A nanobody at the surface of KaiB

The starting design is a nanobody of 121 residues, modelled against a sheet and adjoining loops of the circadian clock protein KaiB from Pseudomonadota. All structures here are computed, as is every verdict on whether a mutation strengthens, weakens or preserves binding; nothing is measured.

Target sequence: MTSDAAVPIPDPGRYKLCLFVTGSTPRSARAIENMQKICDENLHGRYDLEIIDVYENPEATRDLQIIATPTLVKILPEPLRRIIGDLSDKERVLAGLNLAPVGAAHNRSK

Starting nanobody: EVQLVESGGGLVQPGGSLRLSCAASGSILGFLFLAWYRQAPGKGRELVAGILAGVVAYYADSVKGRFTISRDNAKNTLYLQMNSLRPEDTAVYYCAFFKPIPGSGDPPDYWGQGTLVTVSS

The predicted pose of the binder on its target:
């Protein structure tokens, strides 16, 4: 009851996420599905996810020469992070976003 | 190696406007995120605005509708137009650039030295 809430958890705020994909390919579709599932299961509506198709945005292609799509970028909360791949490895994605894996407890983590 | 130099700060009355510039010593193309941060006295640094991949602009809620981020690729310059300034906007403003490839740390790859904005009657 009262004693279990001794250490306040910092409020991370809303996640600002951007997923870069390349066209309407199966790899792009898997990345979108994987990311939406991860967000729904772990962020509980506290996120804004924007999908950018680099074929439809030539400035992104020109500026970054993004070779490794799909790529997820977390802009907020700080720090900025990026995760490359189709996001099928949920644990790798959660670690890259500084989210605790299954079973983590606030008082248990160091 | 890119060096960043901010300018355009100064003293302005509430309701006034300033335009900050961040001149880069090299091309601003090829960065993942070009951003303005600010640090008020006694406070932590906070993201004010940023351009992701040249396509998506992000703004802190406290500045939406008042500030506009933009860039001029030919001049290798990032801008922050600040309108309807309030005393709460008083801070040192820094530009920061992030490479597409993750660095060894989490901070921006390049910072400027900052430009002071003071909003006061």
């Amino acid at each position: 009851m009262t004693s279990d809430a001794a250490v306040p958890i910092p409020d991370p705020g809303r996640y600002k996420l951007c997923l870069f994909v390349t066209g309407s390919t199966p790899r792009s579709a898997r990345a979108i599905e994987n990311m939406q599932k991860i967000c729904d299961e772990n962020l509980h509506g506290r996120y804004d996810l924007e999908i950018i198709d680099v074929y439809e945005n030539p400035e992104a292609t020109r500026d970054l020469q993004i070779i490794a799509t799909p790529t997820l970028v977390k802009i907020l909360p700080e720090p900025l992070r990026r995760i490359i791949g189709d996001l099928s490895d949920k644990e790798r994605v959660l670690a890259g976003l500084n989210l605790a894996p299954v079973g983590a407890a606030h008082n248990r983590s160091k | 190696e890119v060096q960043l130099v901010e300018s355009g700060g100064g003293l302005v009355q509430p309701g006034g406007s300033l335009r900050l510039s961040c001149a880069a010593s090299g091309s601003i193309l090829g960065f993942l995120f070009l951003a303005w941060y600010r640090q008020a006295p006694g406070k932590g640094r906070e993201l004010v605005a940023g351009i992701l991949a040249g396509v998506v602009a992000y703004y802190a809620d406290s500045v939406k509708g008042r500030f506009t981020i933009s860039r001029d690729n030919a001049k290798n310059t990032l801008y922050l137009q600040m309108n309807s300034l309030r005393p709460e906007d008083t801070a040192v403003y820094y530009c920061a650039f992030f490479k597409p490839i993750p660095g060894s740390g989490d901070p921006p790859d390049y910072w400027g030295q900052g430009t002071l904005v003071t909003v006061s009657s």

Numbering is sequential along each chain and follows no antibody scheme. The binder's CDR2 lies across the sheet, with Leu52 against target Cys18, Phe20 and Ile75, and Tyr58 against target Lys16 and Ile75. From CDR1, Phe33 meets target Ile75 and Leu80, while CDR3 reaches target Leu80, Arg81 and Arg82. Each variant is built on the best design so far, the incumbent, and compared with it. Mutations always refer to the binder.

The first variant is Leu29→Arg + Gly105→Gln + Pro107→Phe. Leu29 in CDR1 grazes target Asp63, and the two CDR3 residues have no lasting contact. What these mutations produce is tighter predicted binding, and the variant becomes the incumbent. Arg29 forms a salt bridge with target Glu59, though it also lies against the like-charged target Arg62. Gln105 brushes target Leu80 and Arg81, and Phe107 makes no steady contact. The gain cannot be assigned to any one mutation.

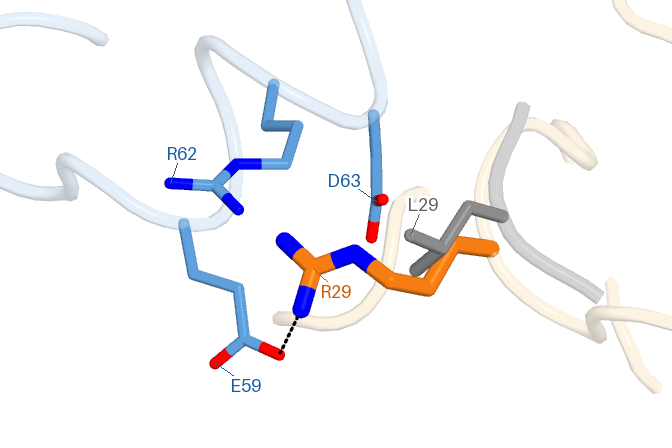
Leu29→Arg beside target Glu59, Arg62 and Asp63, with the old side chain gray, the new one orange and target residues blue. The close-ups each come from a single predicted structure, whose polar contacts are dashed; the discussion ignores those that don't recur across predictions.

Phe33→Asn + Tyr58→Pro replaces the two aromatic residues that flank target Ile75. Our model suggests that the pair severely hinders recognition of the target. No reliable binding arrangement emerges. Asparagine offers little nonpolar surface and proline can disrupt a strand, so either could be responsible.

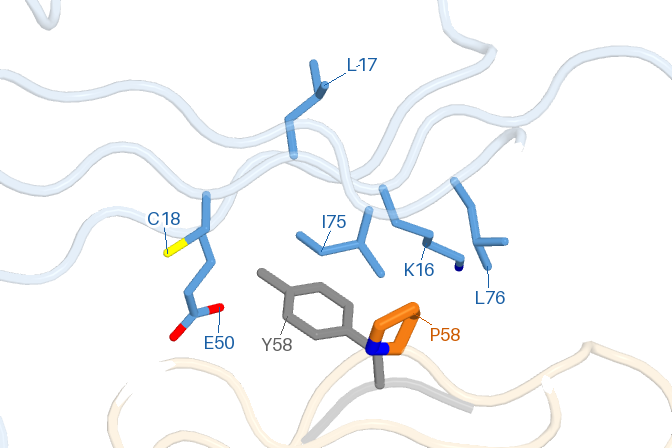
Tyr58→Pro, laid onto the earlier pose, near target Lys16, Cys18 and Ile75.

Arg29→Ser removes the side chain that pairs with target Glu59 and leans on target Arg62. In this variant, predicted recognition is about equal to that of the incumbent, which stays. Ser29 only skims target Asp63. The salt bridge seems dispensable, perhaps because repulsion from the neighbouring arginine offsets it.

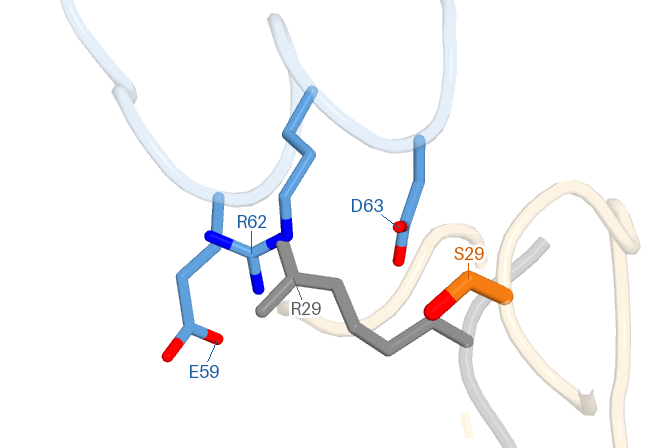
Arg29→Ser near target Glu59, Arg62 and Asp63.

Arg29→Glu reverses the charge facing the same target residues, Glu59 and Arg62. In terms of binding, this presumably leaves the binder on par with the incumbent, and it is not adopted. Glu29 makes only glancing contact with target Arg62 and Asp63. Tolerance of either charge suggests a peripheral position, and points to the CDR3 mutations as the likelier source of the earlier gain.

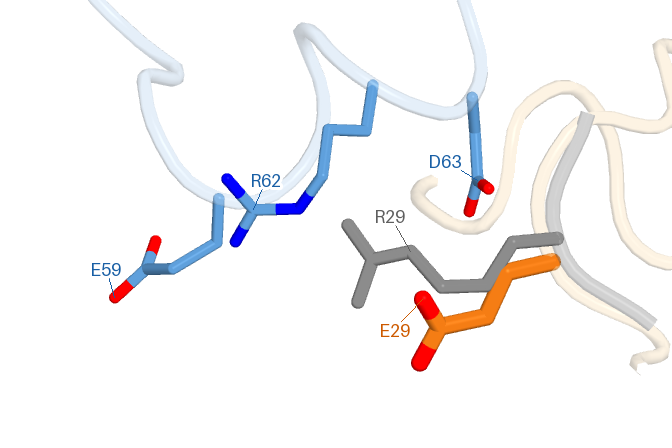
Arg29→Glu near target Glu59, Arg62 and Asp63.

Leu32→Val + Tyr59→Trp alters a CDR1 residue resting on target Arg82 and a CDR2 residue that just reaches target Leu76. What the pair produces is much weaker predicted binding. Val32 keeps target Arg82 and adds Ile67, while Trp59 finds no lasting partner. Elsewhere, binder Phe33 leaves target Ile75, and framework Leu47 leaves target Leu76 and Glu78. The damage may therefore come from disturbed packing nearby.

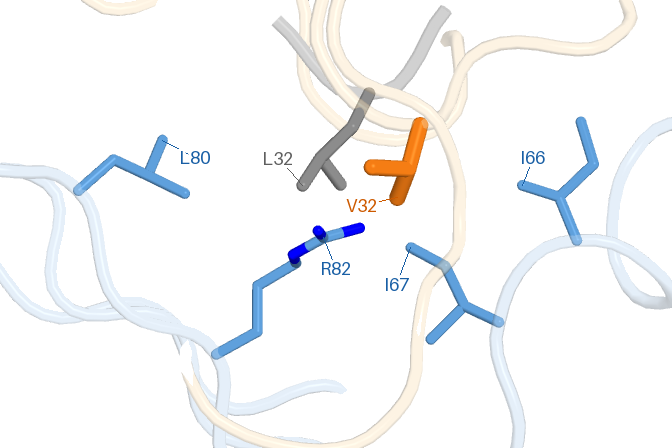
Leu32→Val among target Ile66, Ile67, Leu80 and Arg82.

Ala53→Phe enlarges a CDR2 residue tucked against target Phe20 and Leu64. Our model suggests that it hinders recognition. The ring keeps target Phe20 but exchanges Leu64 for Ile67. Binder Val56 loses target Glu50, and the salt bridge from binder Arg71 to target Asp63 breaks. A rigid ring is probably too bulky to fit here without displacing its neighbours.

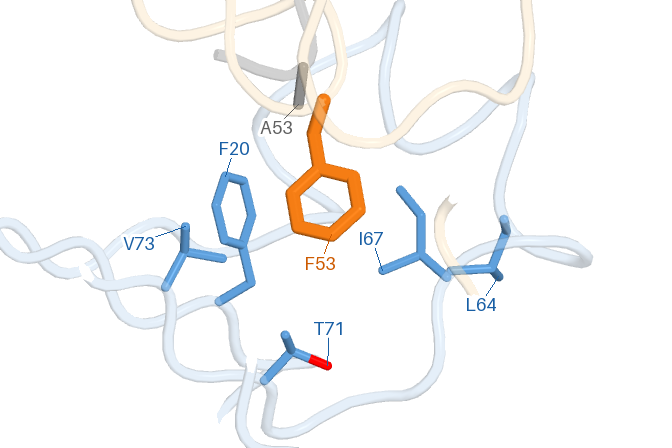
Ala53→Phe beside target Phe20, Leu64 and Ile67.

Arg29→Tyr + Pro100→Asp changes the partner of target Glu59 and Arg62, along with a CDR3 proline that lies on target Ile66 and Ile67 in the incumbent. In this variant, predicted recognition roughly matches the incumbent's, so neither mutation is kept. Tyr29 rests on target Arg62, and Asp100 forms a salt bridge with target Arg82. The new charge pair may simply compensate for the lost nonpolar contact.

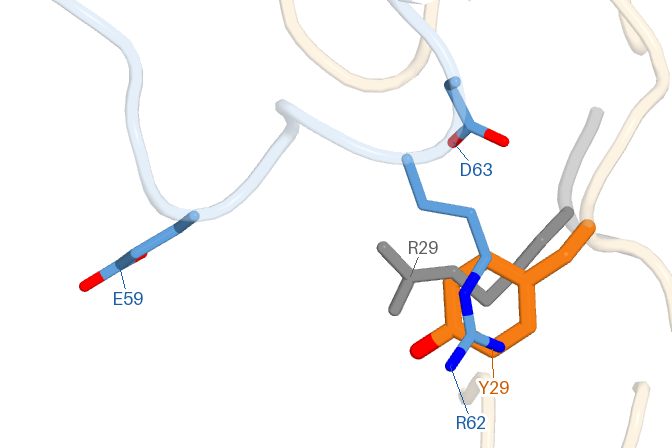
Arg29→Tyr near target Glu59, Arg62 and Asp63.

Phe33→Trp + Ala53→Leu + Gln105→Met changes residues that touch, respectively, target Ile75 and Leu80, target Phe20 and Leu64, and, lightly, target Leu80 and Arg81. The resulting binder is presumably on par with the incumbent, which remains. Trp33 keeps the same partners, and Leu53 meets target Phe20 and Ile67. Met105 makes a main-chain hydrogen bond with target Arg82 and reaches the helical target residues Arg92 and Gly96. Lost contacts from binder Leu47 and Val56 may cancel these gains.

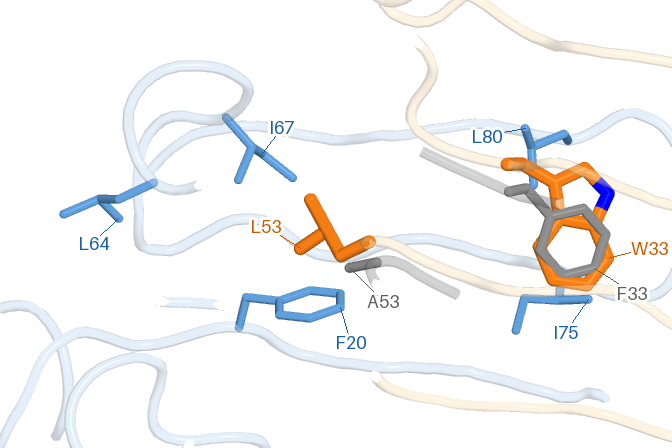
Ala53→Leu and Phe33→Trp with target Phe20, Leu64, Ile67, Ile75 and Leu80.

Leu52→Gln + Tyr58→Arg + Tyr59→Arg rewrites CDR2. Leu52 covers target Cys18, Phe20, Val73 and Ile75, Tyr58 lies on target Lys16 and Ile75, and Tyr59 grazes target Leu76. What the set produces is far weaker predicted binding. The nanobody adopts a different pose, in which Gln52 hydrogen-bonds to the backbone of target Thr69, Arg58 brushes target Ile67 and Arg59 has no steady partner. Polar side chains probably cannot replace the nonpolar cover on the sheet.

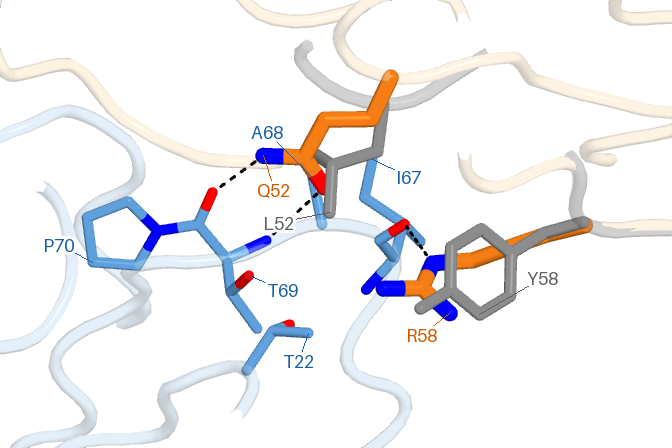
Leu52→Gln and Tyr58→Arg near target Ile67, Ala68 and Thr69, with the old binder laid onto the new pose.

Leu52→Lys + Val56→Ile + Pro100→Lys changes the same leucine on the sheet, a valine against target Glu50 and Ile52, and the proline on target Ile66 and Ile67. Our model suggests that recognition is greatly hindered. The complex cannot be placed with any certainty. Burying the charge of Lys52 is a plausible cause, although Lys100 could also be repelled by target Arg82.

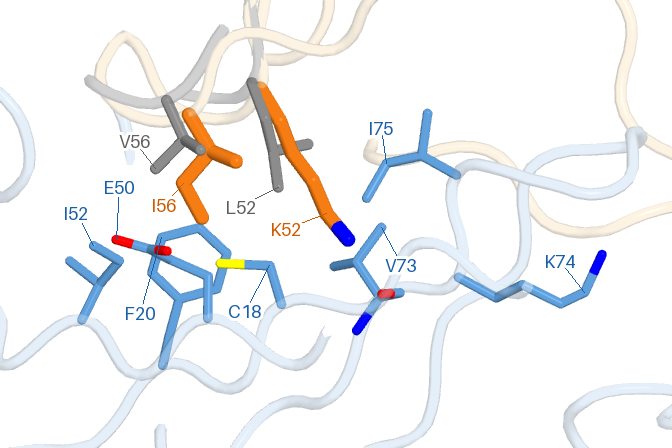
Leu52→Lys and Val56→Ile, laid onto the earlier pose, near target Cys18, Phe20, Glu50, Ile52 and Ile75.

Gly30→Ala + Phe33→Leu + Val56→Ile involves a CDR1 glycine whose backbone hydrogen-bonds to target Asp63, the ring on target Ile75 and Leu80, and the valine on target Glu50 and Ile52. In this variant, predicted recognition is poorer than in the incumbent. Ala30 loses the hydrogen bond, and Leu33 keeps only target Leu80. Ile56 adds target Cys18, apparently too little to make up for those losses.

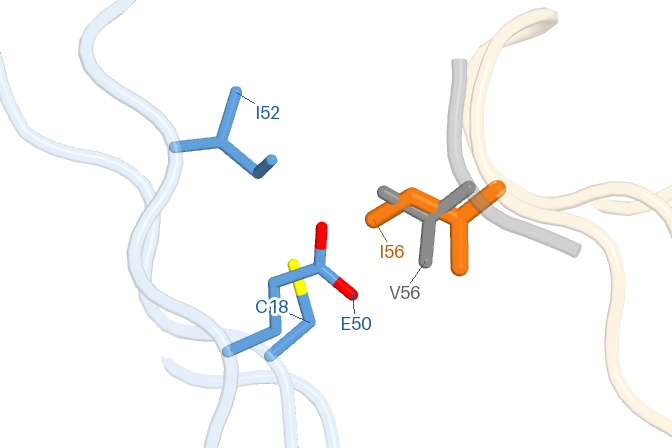
Val56→Ile beside target Cys18, Glu50 and Ile52.

Gly30→Val + Leu32→Trp + Tyr58→Pro replaces the residues contacting target Asp63, target Arg82, and target Lys16 and Ile75, in that order. In terms of binding, this presumably makes the binder far inferior to the incumbent. Trp32 spreads over target Ile67, Val73 and Arg82, but Val30 disengages and Pro58 retains only target Ile75. Both variants with proline at 58 fare badly, although neither isolates it.

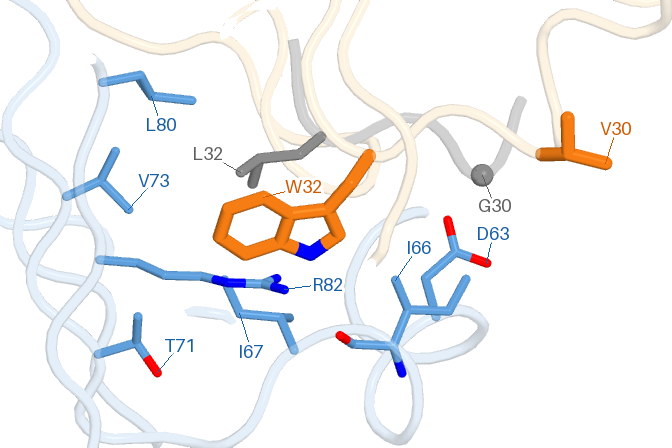
Leu32→Trp and Gly30→Val near target Asp63, Ile67, Val73 and Arg82.

Gly54→Asn + Asp106→Gln changes a CDR2 glycine that skims target Asp63 and a CDR3 aspartate that touches target Pro79 and forms a salt bridge with target Arg81. What the pair produces is tighter predicted binding, and both mutations enter the incumbent. Asn54 hydrogen-bonds to the backbone of target Glu59. Gln106 lies against target Leu80 and Arg82, pairing main chain to main chain with the former, while binder Ile101 and Ser104 gain backbone hydrogen bonds to target Arg82. These bonds plausibly outweigh the lost charge pair.

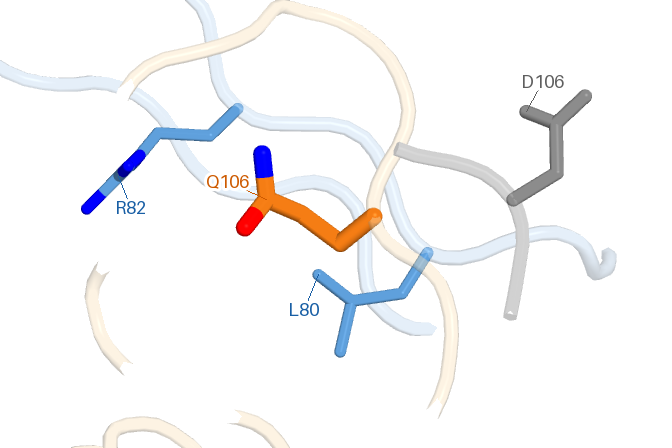
Asp106→Gln beside target Leu80 and Arg82, with the old binder laid onto the new pose.

Gln106→Trp replaces the glutamine that now engages target Leu80 and Arg82. Our model suggests that this hinders recognition. Trp106 touches target Leu80, Arg81 and Arg82, but the main-chain bond to target Leu80 disappears, as does that between binder Ser104 and target Arg82. The large ring probably interferes with the close approach of the two backbones.

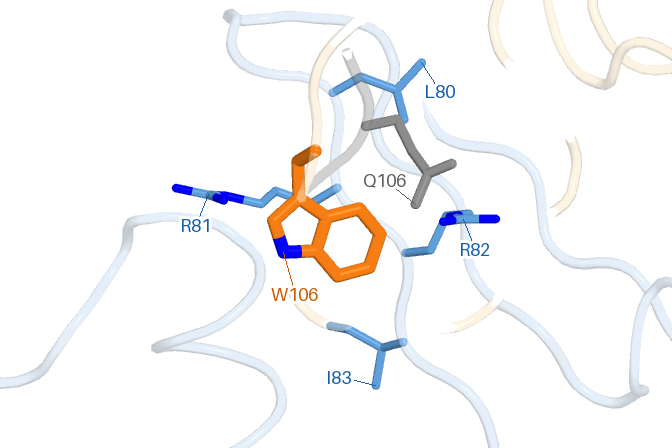
Gln106→Trp against target Leu80, Arg81, Arg82 and Ile83.

Arg29→His + Phe98→Ala + Ser104→Thr alters the arginine, now resting on target Asp63, a CDR3 ring that grazes target Leu80, and the serine bonded to the main chain of target Arg82. In this variant, predicted recognition is much poorer than in the incumbent. No credible docked structure results. Since position 29 has been permissive, suspicion falls on CDR3, where losing a ring or adding a branched side chain could reshape the loop.

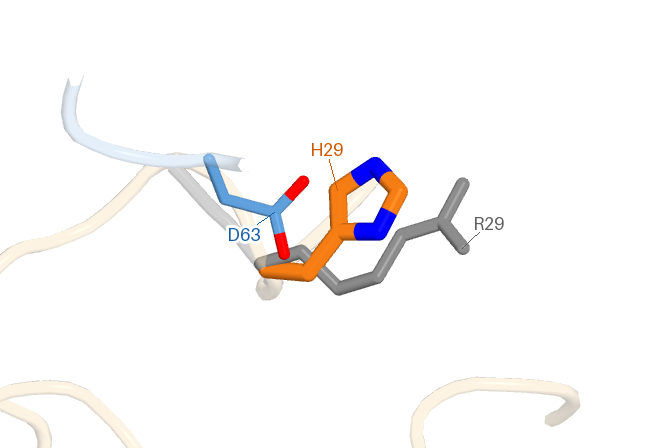
Arg29→His, laid onto the earlier pose, near target Asp63.

Gly103→Gln adds a side chain to a CDR3 residue in only faint contact with target Arg82. This presumably makes the binder far inferior to the incumbent. Gln103 has no lasting contact, and binder Ile101 and Ser104 both lose their backbone bonds to target Arg82. Glycine likely permits a turn that other residues adopt less readily, positioning its neighbours for binding.

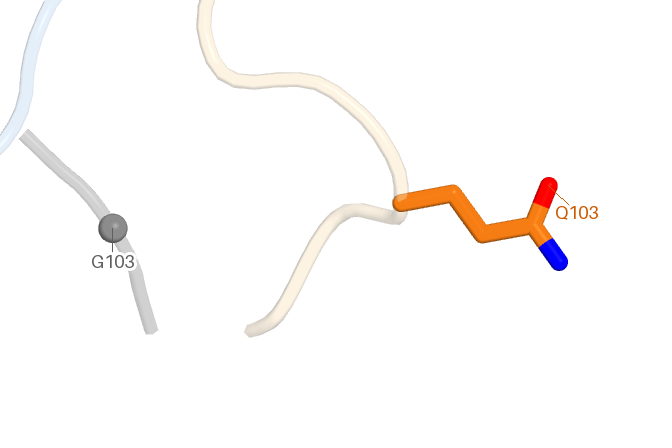
Gly103→Gln, with the old binder laid onto the new pose and no target residue close enough to be drawn.

Gly30→Ile + Phe31→Thr + Gln105→Tyr changes two CDR1 residues at the fringe of target Leu64, the glycine also skimming target Asp63, and a glutamine now lying on target Pro79 and Arg81. What they produce is much weaker predicted binding. Ile30 and Thr31 just reach target Asp63, and Tyr105 only brushes target Leu80 and Arg81. Both loops seem to loosen, despite a new hydrogen bond from framework Tyr37 to target Glu78.

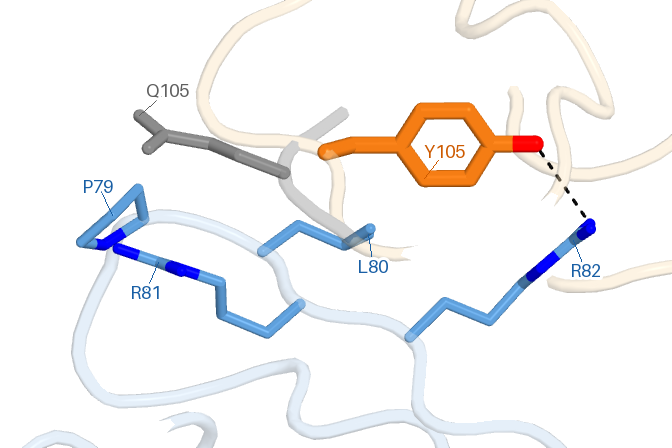
Gln105→Tyr near target Pro79, Leu80, Arg81 and Arg82.

Pro108→Tyr changes a CDR3 residue with no persistent target contact. Our model suggests that it enhances recognition, and the variant becomes the incumbent. Tyr108 likewise stays off the target, but the pose shifts. Framework Arg45 gains a salt bridge with target Glu78 as binder Leu47 lets go of it. Binder Phe98 settles on target Leu80, and binder Tyr58 moves from target Ile75 to Leu76. The effect appears indirect, perhaps through relief of the proline's constraint on the loop.

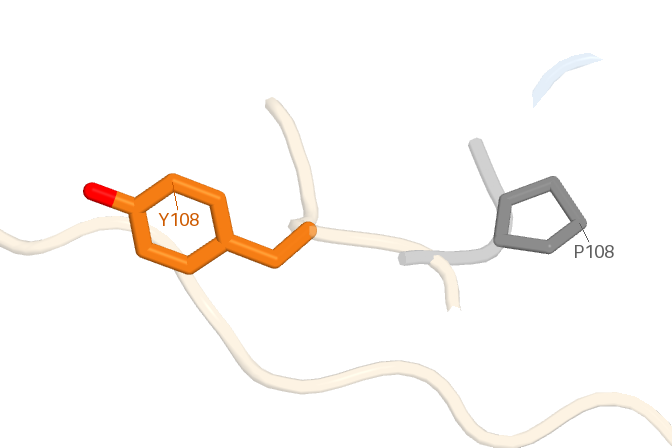
Pro108→Tyr, with the old binder laid onto the new pose and no target residue near enough to show.

Gln106→Asp restores the original residue at a position that now rests against target Arg81. In this variant, predicted recognition is about equal to that of the incumbent, which is retained. Asp106 keeps the contact and adds a salt bridge with the same arginine. In this pose either polar residue seems adequate, which hints that Asn54 contributed to the gain when it arrived with Gln106.

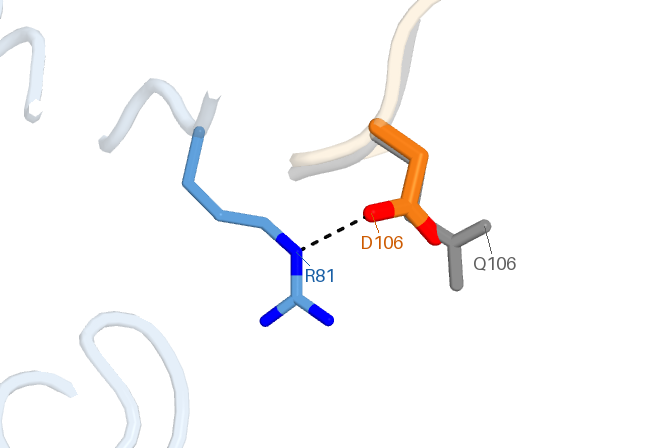
Gln106→Asp beside target Arg81.

The best design overall carries Leu29→Arg + Gly54→Asn + Gly105→Gln + Asp106→Gln + Pro107→Phe + Pro108→Tyr. It is predicted to bind far better than the start, and its interface is modelled with confidence. Binder Phe107, initially clear of the target, now lies on target Leu80, Arg81 and Arg82.

Final nanobody: EVQLVESGGGLVQPGGSLRLSCAASGSIRGFLFLAWYRQAPGKGRELVAGILANVVAYYADSVKGRFTISRDNAKNTLYLQMNSLRPEDTAVYYCAFFKPIPGSQQFYDYWGQGTLVTVSS

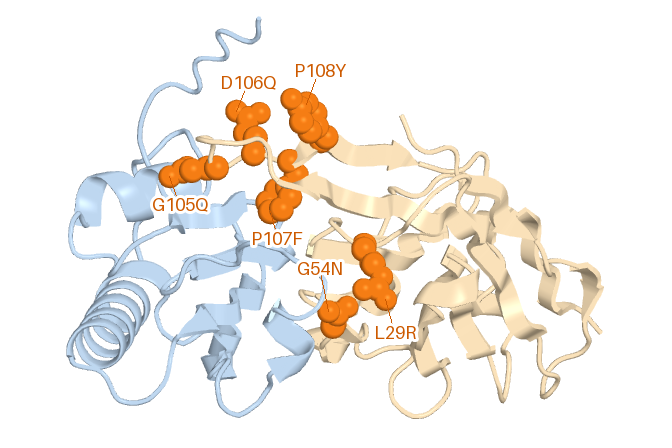
The whole final complex, with the target pale blue, the binder pale orange and side chains that differ from the start as orange spheres.

The predictions favor a binder that covers the nonpolar face of KaiB, formed by target Cys18, Phe20, Val73, Ile75 and Leu80. That means leucine at binder position 52, aromatic residues at 33, 58 and 98, and something smaller than phenylalanine at 53. Polar replacements at 33 or 52, proline at 58 and any side chain at 30 accompany predicted losses, though always alongside other mutations.

They also favor a CDR3 able to offer backbone hydrogen bonds to target Arg82, as binder Ile101, Ser104 and Gln105 do in the final design. Glycine is preferred at 103, tyrosine over proline at 108, and a modest polar residue over tryptophan at 106. At the rim, binder Asn54 suits the backbone of target Glu59, while position 29 accepts varied chemistry. An added salt bridge is not enough to improve predicted binding here, and added bulk is best avoided wherever it disturbs the sheet packing or the backbone pairing.